# Editing a minibinder against a bacterial DUF3024 domain-containing protein

The target was a bacterial DUF3024 domain-containing protein.

Target sequence: MALPETEQQKVDTLLGHLCQQRTVPDQVTLKLETKGNRVVLTESRPLFIDPSVWNEIKIAQFEYSSDSGNWTLYWYDRKNRRQPYPTGRNRDTLEKLVREVDSDPTGIFWE

Starting binder sequence: SEEEEERERRRYYARIRDLLRDIEEMIDIVENNPDLFDPDIRRKFLERFREAKEEIEAFLRSPKFDKERAKRILREGRHEENSFYKHFLPDNQ

Structure prediction before any mutation:
Amino acid sequence: MALPETEQQKVDTLLGHLCQQRTVPDQVTLKLETKGNRVVLTESRPLFIDPSVWNEIKIAQFEYSSDSGNWTLYWYDRKNRRQPYPTGRNRDTLEKLVREVDSDPTGIFWE
Amino acid sequence: SEEEEERERRRYYARIRDLLRDIEEMIDIVENNPDLFDPDIRRKFLERFREAKEEIEAFLRSPKFDKERAKRILREGRHEENSFYKHFLPDNQ
């Protein structure tokens, strides 16, 4: 099921800003991939062995629930496995979850 | 607080020890499978991974916790590990 227009606008604004703030030209690129009700945040960096090739890792997934009108936050471990965000407050509005990822109190998204 | 700082320190050390094991595994793969890699690429991987291992071991021996050094080790390690398995091993193509 696709996102409601109002939630898509929040994705573009809030997550778009997060991506813009963390992208450094030619060094690291943050992007969003939306498929249905899921938005995946990715980070790409050039390979040390061949900098013309960029490697992409997944940082987080935001998943919308039409039933609750809330989002669910996931992270990706070093083996690229999707995991529920471990703080127990992994379901909330997109605004609050984006702030959680940006501040990263557990260090699992950016460190 | 001192308790929060100690918990944070333990969390970083645990993550770095996990990374060290993964780097050692990557070294073993490269060393034991020379026919899977172009010789120049193999040399560069071994050089890089052995340097990373030495840096981590020095970090673990240091009496003082350096948070910024720990962050750098973990972030670089995550990208290097992901790229190695994704781009340079046949079962991850």

Every structure and binding effect described here was predicted by computation, and none was measured.

## Trial 1: K44W and E81D

After K44W and E81D, the modelled interface was far less stable than that of the template (the best design so far, here the starting one). In binder helix 2, Trp44 lay against target Ile49, as the lysine had. In helix 3, Glu81 had formed salt bridges with target Arg78 and Lys79, but the shorter Asp81 only grazed that arginine. Binder Ile41 also lost contact with target Ile49. Either the lost charge pairs or the bulky indole could have been responsible.

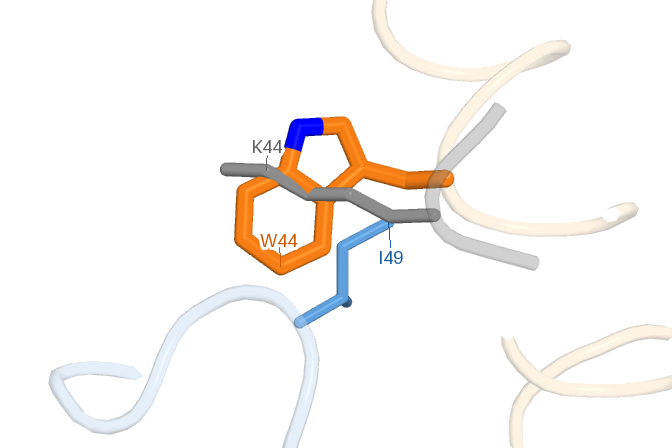
K44W beside target Ile49, with the old side chain in gray, the new one in orange and the target in blue. Dashes in these pictures mark polar contacts in a single prediction; a bond that most other predictions lack is treated as absent in the text.

## Trial 2: H79N and F88Y

With H79N and F88Y present, the binder's hold was predicted to loosen. In helix 3, His79 had packed against and hydrogen-bonded to target Glu43 and Arg45. The smaller Asn79 lost both partners, bonding instead to target Asn55 while staying on Ile57. Binder Arg75 also lost its salt bridge to target Glu43. Because binder Tyr88 kept the phenylalanine's contacts with target Leu47 and Ile49, position 79 seemed the likelier cause.

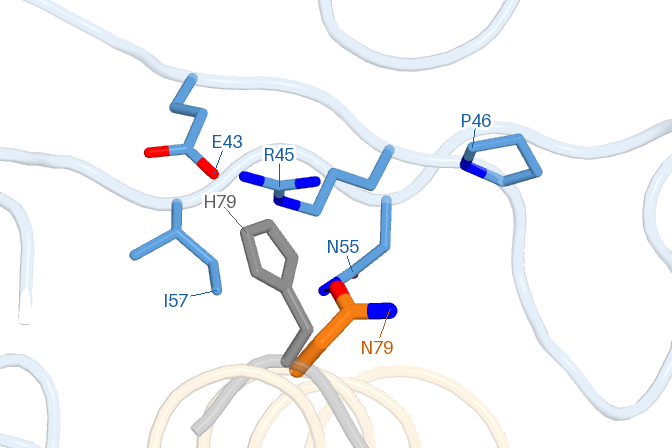
H79N among target Glu43, Arg45, Asn55 and Ile57.

## Trial 3: K71A and R78M

The computed effect of K71A and R78M on binding was essentially null, and the template stayed. In helix 3, Ala71 gave up a salt bridge to target Glu111. Binder Met78 still rested on target Ile57 but lacked the arginine's hydrogen bonds to the backbone of target Lys58 and Tyr76. These polar contacts appeared dispensable, although a new bond from binder Arg75 to the target Phe109 backbone may have compensated.

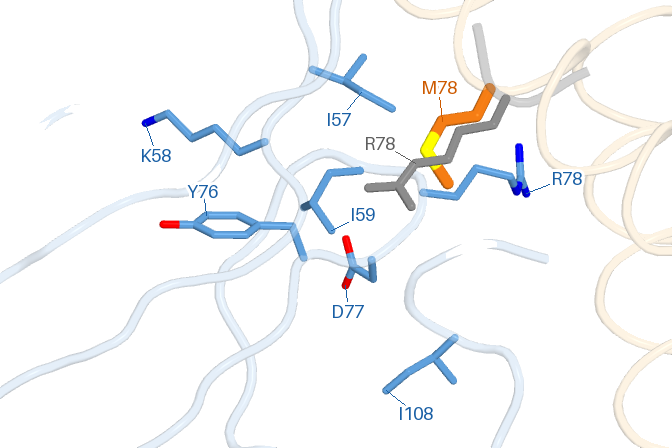
R78M near target Ile57, Lys58, Tyr76 and Arg78.

## Trial 4: R11Q and H79F

When R11Q and H79F were tried, predicted binding dropped. In helix 1, Gln11 lost the arginine's hydrogen bond to the target Thr106 backbone. Binder Phe79 packed broadly over target Glu43, Ser44, Arg45, Asn55 and Ile57, but its ring could not replace the histidine's hydrogen bonds to the glutamate and arginine. Extra packing may have been a poor trade in so polar a site, though neither edit was tested alone.

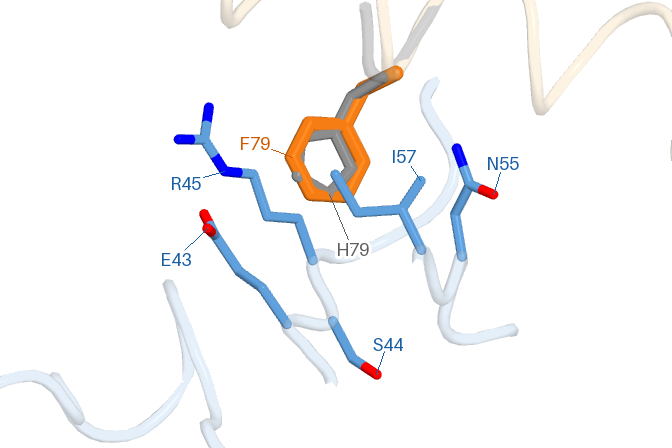
H79F against target Glu43, Ser44, Arg45, Asn55 and Ile57.

## Trial 5: R48Y and R78Q

The design with R48Y and R78Q was, by prediction, probably indistinguishable from the template and was not kept. In helix 2, Tyr48 took over the arginine's packing against target Phe48. Binder Gln78 touched target Ile57 and Arg78 but lost the backbone bonds to Lys58 and Tyr76. As with methionine, a flexible side chain reaching target Ile57 seemed adequate.

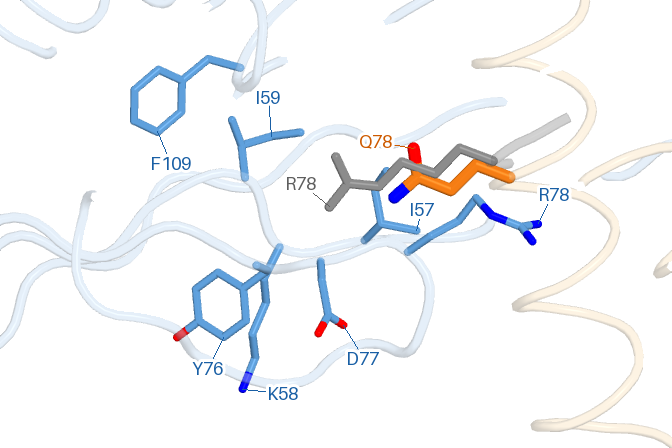
R78Q near target Ile57, Lys58, Tyr76 and Arg78.

## Trial 6: R75L and N82A

The interface after R75L and N82A was predicted to be far less stable. No reliable bound arrangement emerged, leaving only the old contacts to interpret. In helix 3, Arg75 had formed a salt bridge with target Glu43 and a hydrogen bond to the Trp110 backbone. Binder Asn82 had bonded to target Asn55 and Asn80. Leucine and alanine side chains can make none of these bonds, suggesting that at least one of the two positions was a polar anchor.

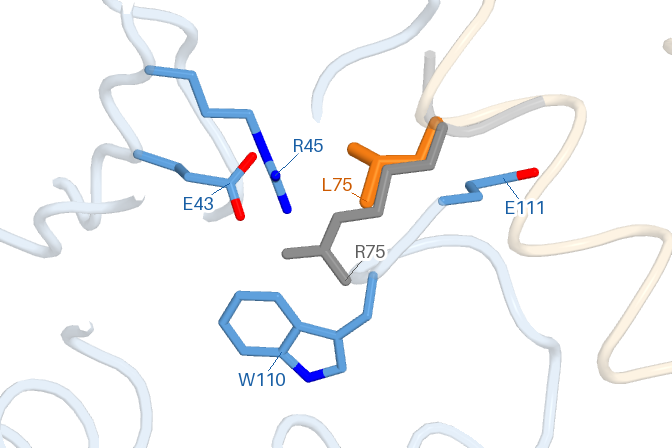
R75L with target Glu43, Arg45, Trp110 and Glu111.

## Trial 7: H79Q and E81F

With H79Q and E81F in place, the binder's hold was expected to stay about the same, so the template remained. Binder Gln79 only brushed target Arg45 and Phe48, while binder Phe81 packed against target Arg78 and Lys79 in place of two salt bridges. A new salt bridge from binder Asp18 to target Arg78 may have offset some of the loss. The contacts did not explain why removing His79 was tolerated here.

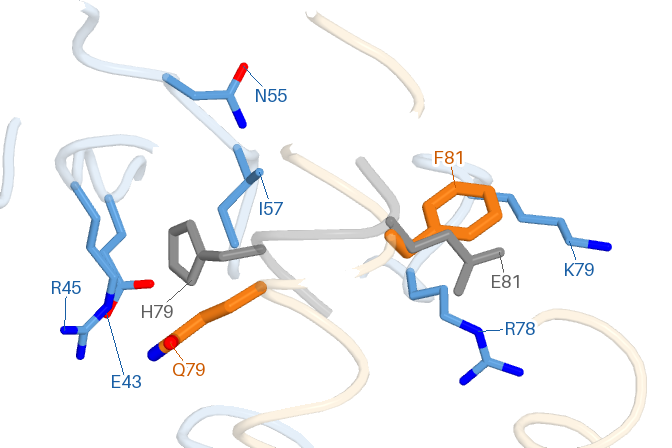
H79Q and E81F with target Glu43, Arg45, Arg78 and Lys79.

## Trial 8: R11V and R48Q

R11V and R48Q had no appreciable effect on computed binding and were set aside. Binder Val11 lost the bond to the target Thr106 backbone, and binder Gln48 stayed against target Phe48. Position 48 had now accepted three quite different side chains. The apparent tolerance for losing Arg11 also pointed to H79F as the likelier liability in trial 4.

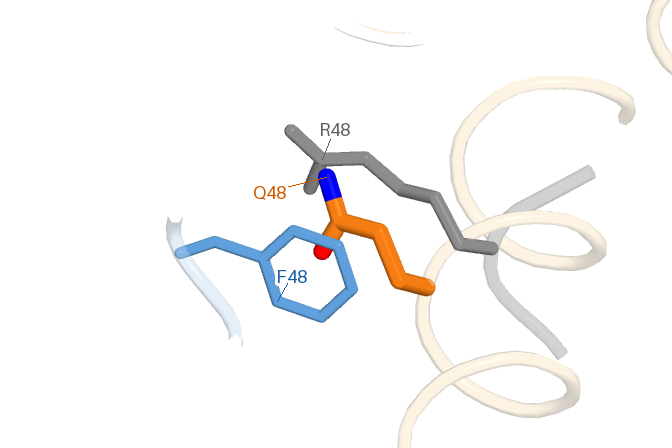
R48Q beside target Phe48.

## Trial 9: R78F and K86M

R78F and K86M were tried, and modelled binding fell. Binder Phe78 packed against target Ile57, Asp77 and Arg78 without the arginine's backbone bonds. Further along helix 3, Met86 lost the lysine's hydrogen bonds to target Asn55 and the Glu56 backbone. Methionine and glutamine at position 78 had shed the same bonds as phenylalanine at no evident cost, so the rigid ring or the loss of Lys86 was a more plausible cause.

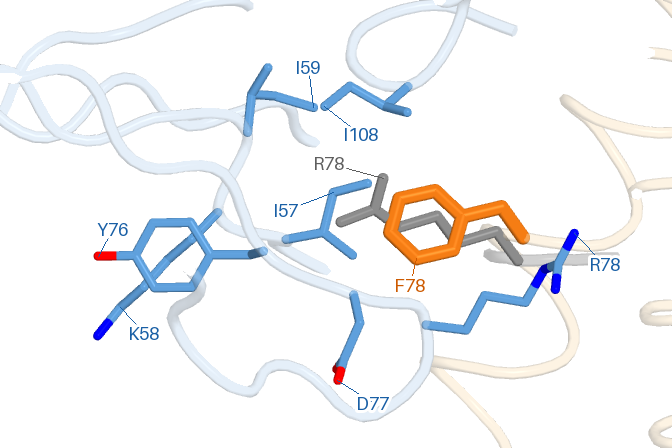
R78F near target Ile57, Lys58, Tyr76, Asp77 and Arg78.

## Trial 10: H79Y and Y85R

The design with H79Y and Y85R was predicted to bind more tightly than the template and replaced it. Binder Tyr79 hydrogen-bonded to both the side chain and the backbone of target Glu43 and packed against Arg45, Asn55 and Ile57. Tyrosine thus combined broad aromatic packing with a hydroxyl, which plausibly suited this partly charged strand surface.

In helix 3, Tyr85 had made no lasting contact, and Arg85 only brought a positive charge near target Lys79. The contacts therefore pointed to Tyr79, although the trial did not isolate it.

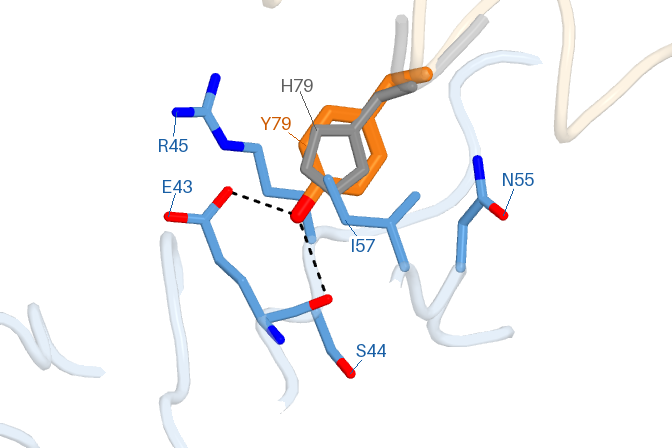
H79Y against target Glu43, Ser44, Arg45, Asn55 and Ile57.

## Trial 11: K71H and F88L

After K71H and F88L, the modelled interface was plausibly as stable as before, and neither edit was carried forward. Binder His71 lay against target Glu111, as the lysine had. At the end of helix 3, Leu88 lost the phenylalanine's contact with target Ile49, suggesting that this contact contributed little.

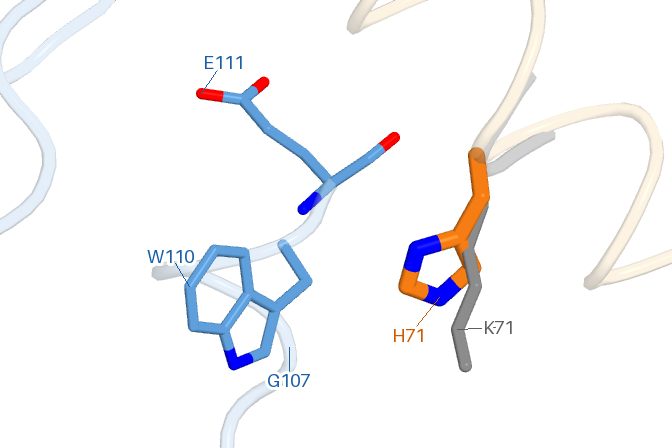
K71H near target Gly107, Trp110 and Glu111.

## Trial 12: E80L and S83A

With E80L and S83A present, the binder's hold was predicted to tighten, and both edits entered the template. In helix 3, Glu80 had lacked a steady partner, whereas Leu80 packed against target Phe48. One turn along, Ser83 had touched target Leu47 and Phe48, and Ala83 kept the latter contact. Together the edits replaced a charge and a hydroxyl with hydrocarbon, probably giving the target's aromatic ring a more compatible surface.

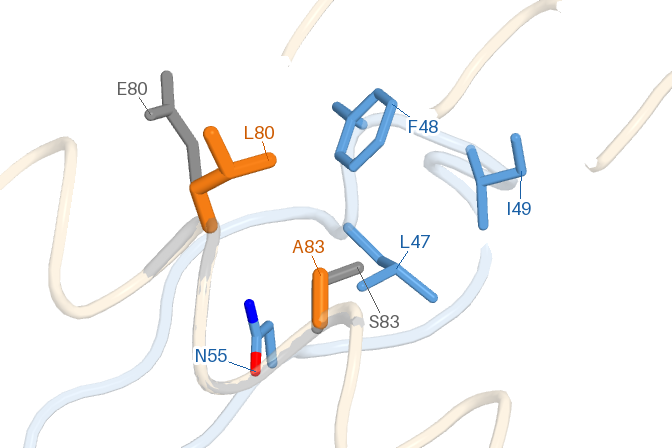
S83A and E80L with target Leu47, Phe48, Ile49 and Asn55.

## Trial 13: N82M and R85Y

The computed effect of N82M and R85Y on binding was strongly unfavorable. Binder Asn82 had hydrogen-bonded to target Asn55, Asn80 and the Glu56 backbone while packing against Ile57. Methionine only skimmed those residues. Binder position 85 made marginal contact both before and after, so the lost amide network was the likelier cause, consistent with trial 6.

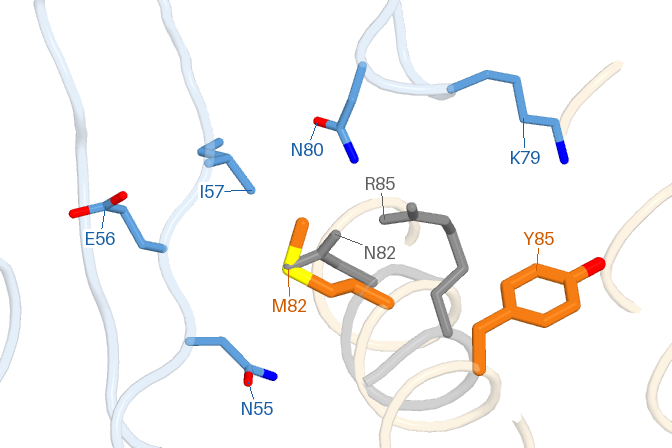
N82M and R85Y with target Asn55, Glu56, Ile57, Lys79 and Asn80.

## Trial 14: L19W and K44W

When L19W and K44W were tried, predicted binding dropped sharply, and the binder could not be placed on the target with confidence. In the template, Leu19 of helix 1 had rested against target Arg78, and binder Lys44 against target Ile49. Either tryptophan may have crowded the interface or disturbed the helical bundle. K44W had now accompanied two large predicted losses, each time with another edit.

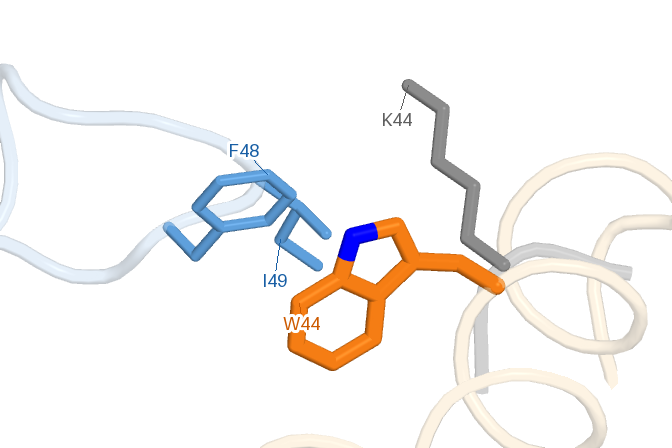
K44W with target Phe48 and Ile49.

## Trial 15: I41S and R85T

I41S and R85T gave a design probably indistinguishable from the template in predicted binding, and it was not adopted. In helix 2, Ser41 retained only a trace of the isoleucine's contact with target Ile49. Binder Thr85 lost the arginine's faint contact with target Asn80. Neither position seemed to need a large side chain, which supported Tyr79 as the main contributor in trial 10.

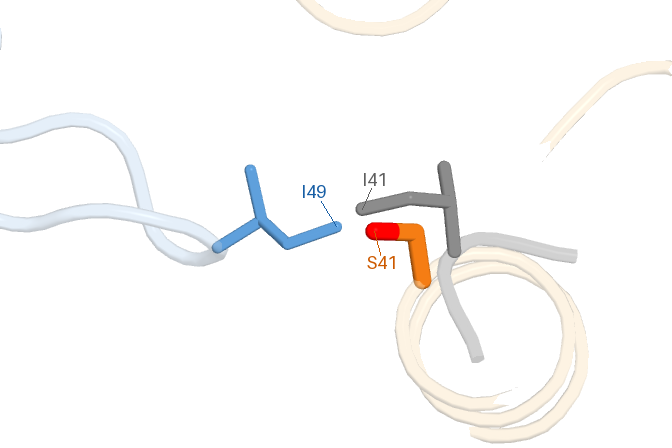
I41S beside target Ile49.

## Trial 16: I41V and L89E

The interface after I41V and L89E was predicted to be more stable, and this design became the template. Binder Val41 stayed against target Ile49, and binder Lys44 gained a hydrogen bond to that residue's backbone. Position 89, in the loop after helix 3, had no steady target contact as either leucine or glutamate. The smaller valine may have let helix 2 settle against the target loop, but an indirect effect of Glu89 could not be excluded.

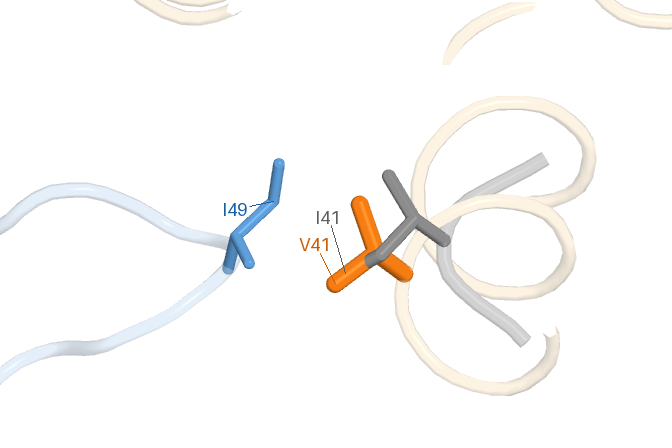
I41V beside target Ile49.

## Trial 17: L19P and Y79Q

With L19P and Y79Q in place, the binder's hold was expected to loosen greatly. Binder Gln79 hydrogen-bonded to target Glu43 and Asn55 but lost the bond to the Glu43 backbone and most of the tyrosine's packing. Binder Arg75 also lost its salt bridge to that glutamate. Binder Pro19 still touched target Arg78, but proline lacks the backbone amide hydrogen that a helix uses and may have distorted helix 1. Both edits could have contributed.

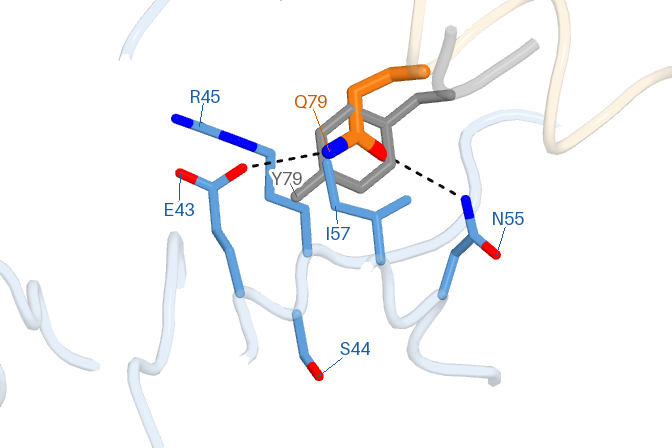
Y79Q against target Glu43, Ser44, Arg45, Asn55 and Ile57.

## Trial 18: V41I and Y79F

V41I and Y79F had an unfavorable effect on computed binding. Binder Phe79 kept most of the tyrosine's packing but lost both hydrogen bonds to target Glu43. As in trial 4, this suggested that a ring alone was insufficient. Binder Ile41 touched target Ile49 as valine had, but it reversed an edit from trial 16, so the loss could not be assigned to the hydroxyl alone.

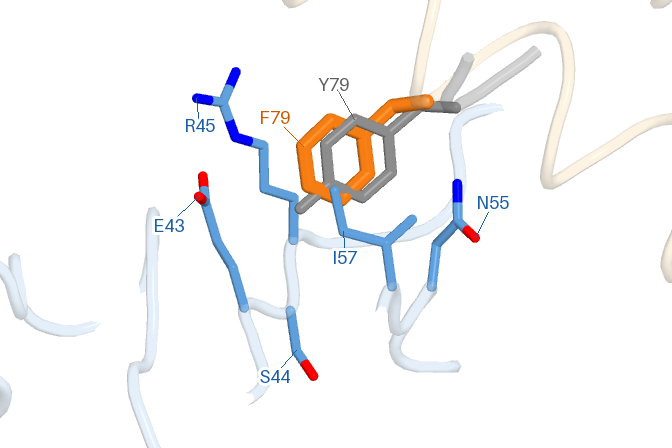
Y79F against target Glu43, Ser44, Arg45, Asn55 and Ile57.

## Trial 19: F45N and E81W

The design with F45N and E81W was predicted to bind far more loosely than the template. In helix 2, Phe45 had covered target Phe48 and Ile49, whereas Asn45 scarcely reached the former. Binder Trp81 lay against target Lys79 but lost the salt bridges to it and to target Arg78. Since phenylalanine at position 81 had been tolerated in trial 7, the lost hydrophobic packing at position 45 or the greater bulk of tryptophan may have mattered more than the lost charge.

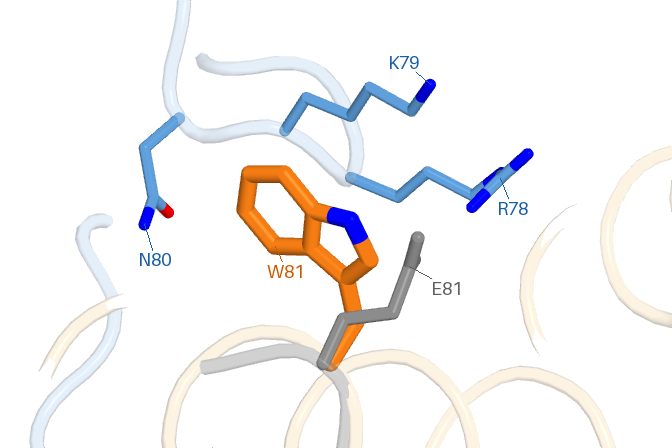
E81W near target Arg78, Lys79 and Asn80.

## The best design and what the target favored

The best design came from trial 16 and carried I41V, H79Y, E80L, S83A, Y85R and L89E. It was predicted to bind far better than the starting design, with a confidently modelled interface.

Final binder sequence: SEEEEERERRRYYARIRDLLRDIEEMIDIVENNPDLFDPDVRRKFLERFREAKEEIEAFLRSPKFDKERAKRILREGRYLENAFRKHFEPDNQ

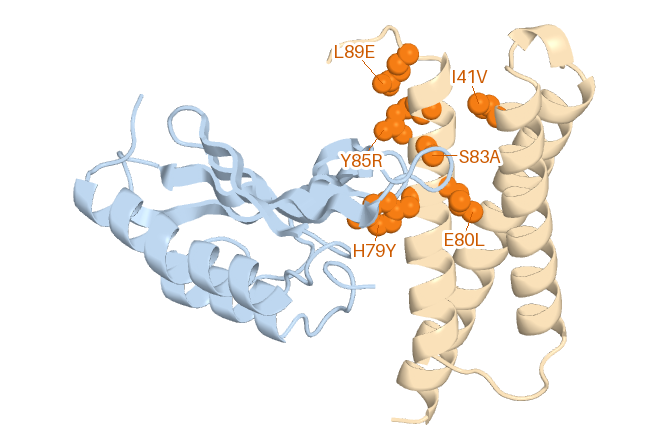
The final complex, with the target in pale blue, the binder in pale orange and side chains that differ from the start as orange spheres.

The predictions favored a binder whose helix 3 met the target's strands with both packing and hydrogen bonds. Tyrosine did best at position 79, with its ring over target Arg45, Asn55 and Ile57 and its hydroxyl available to Glu43. Binder Asn82 supplied an amide for target Asn55, Glu56 and Asn80, and binder Arg75 linked target Glu43 to the target's C-terminal backbone.

Around the target's Phe48 and Ile49 loop, the predictions favored nonpolar binder residues: aromatic Phe45, aliphatic Leu80, and compact Ala83 and Val41. Binder Asp22 and Glu81 complemented target Arg78 and Lys79, although the charge at position 81 was not always required. Binder positions 11, 48, 71 and 88 tolerated some change, and position 78 accepted flexible side chains.

Because edits came in pairs, these preferences and the changes to avoid remained inferences. The predictions disfavored designs that replaced binder Arg75 or Asn82 with nonpolar residues, exchanged Tyr79 for phenylalanine or glutamine, or put asparagine at 45. They also disfavored those with tryptophan at 19, 44 or 81, a shorter acid at 81, or proline within helix 1.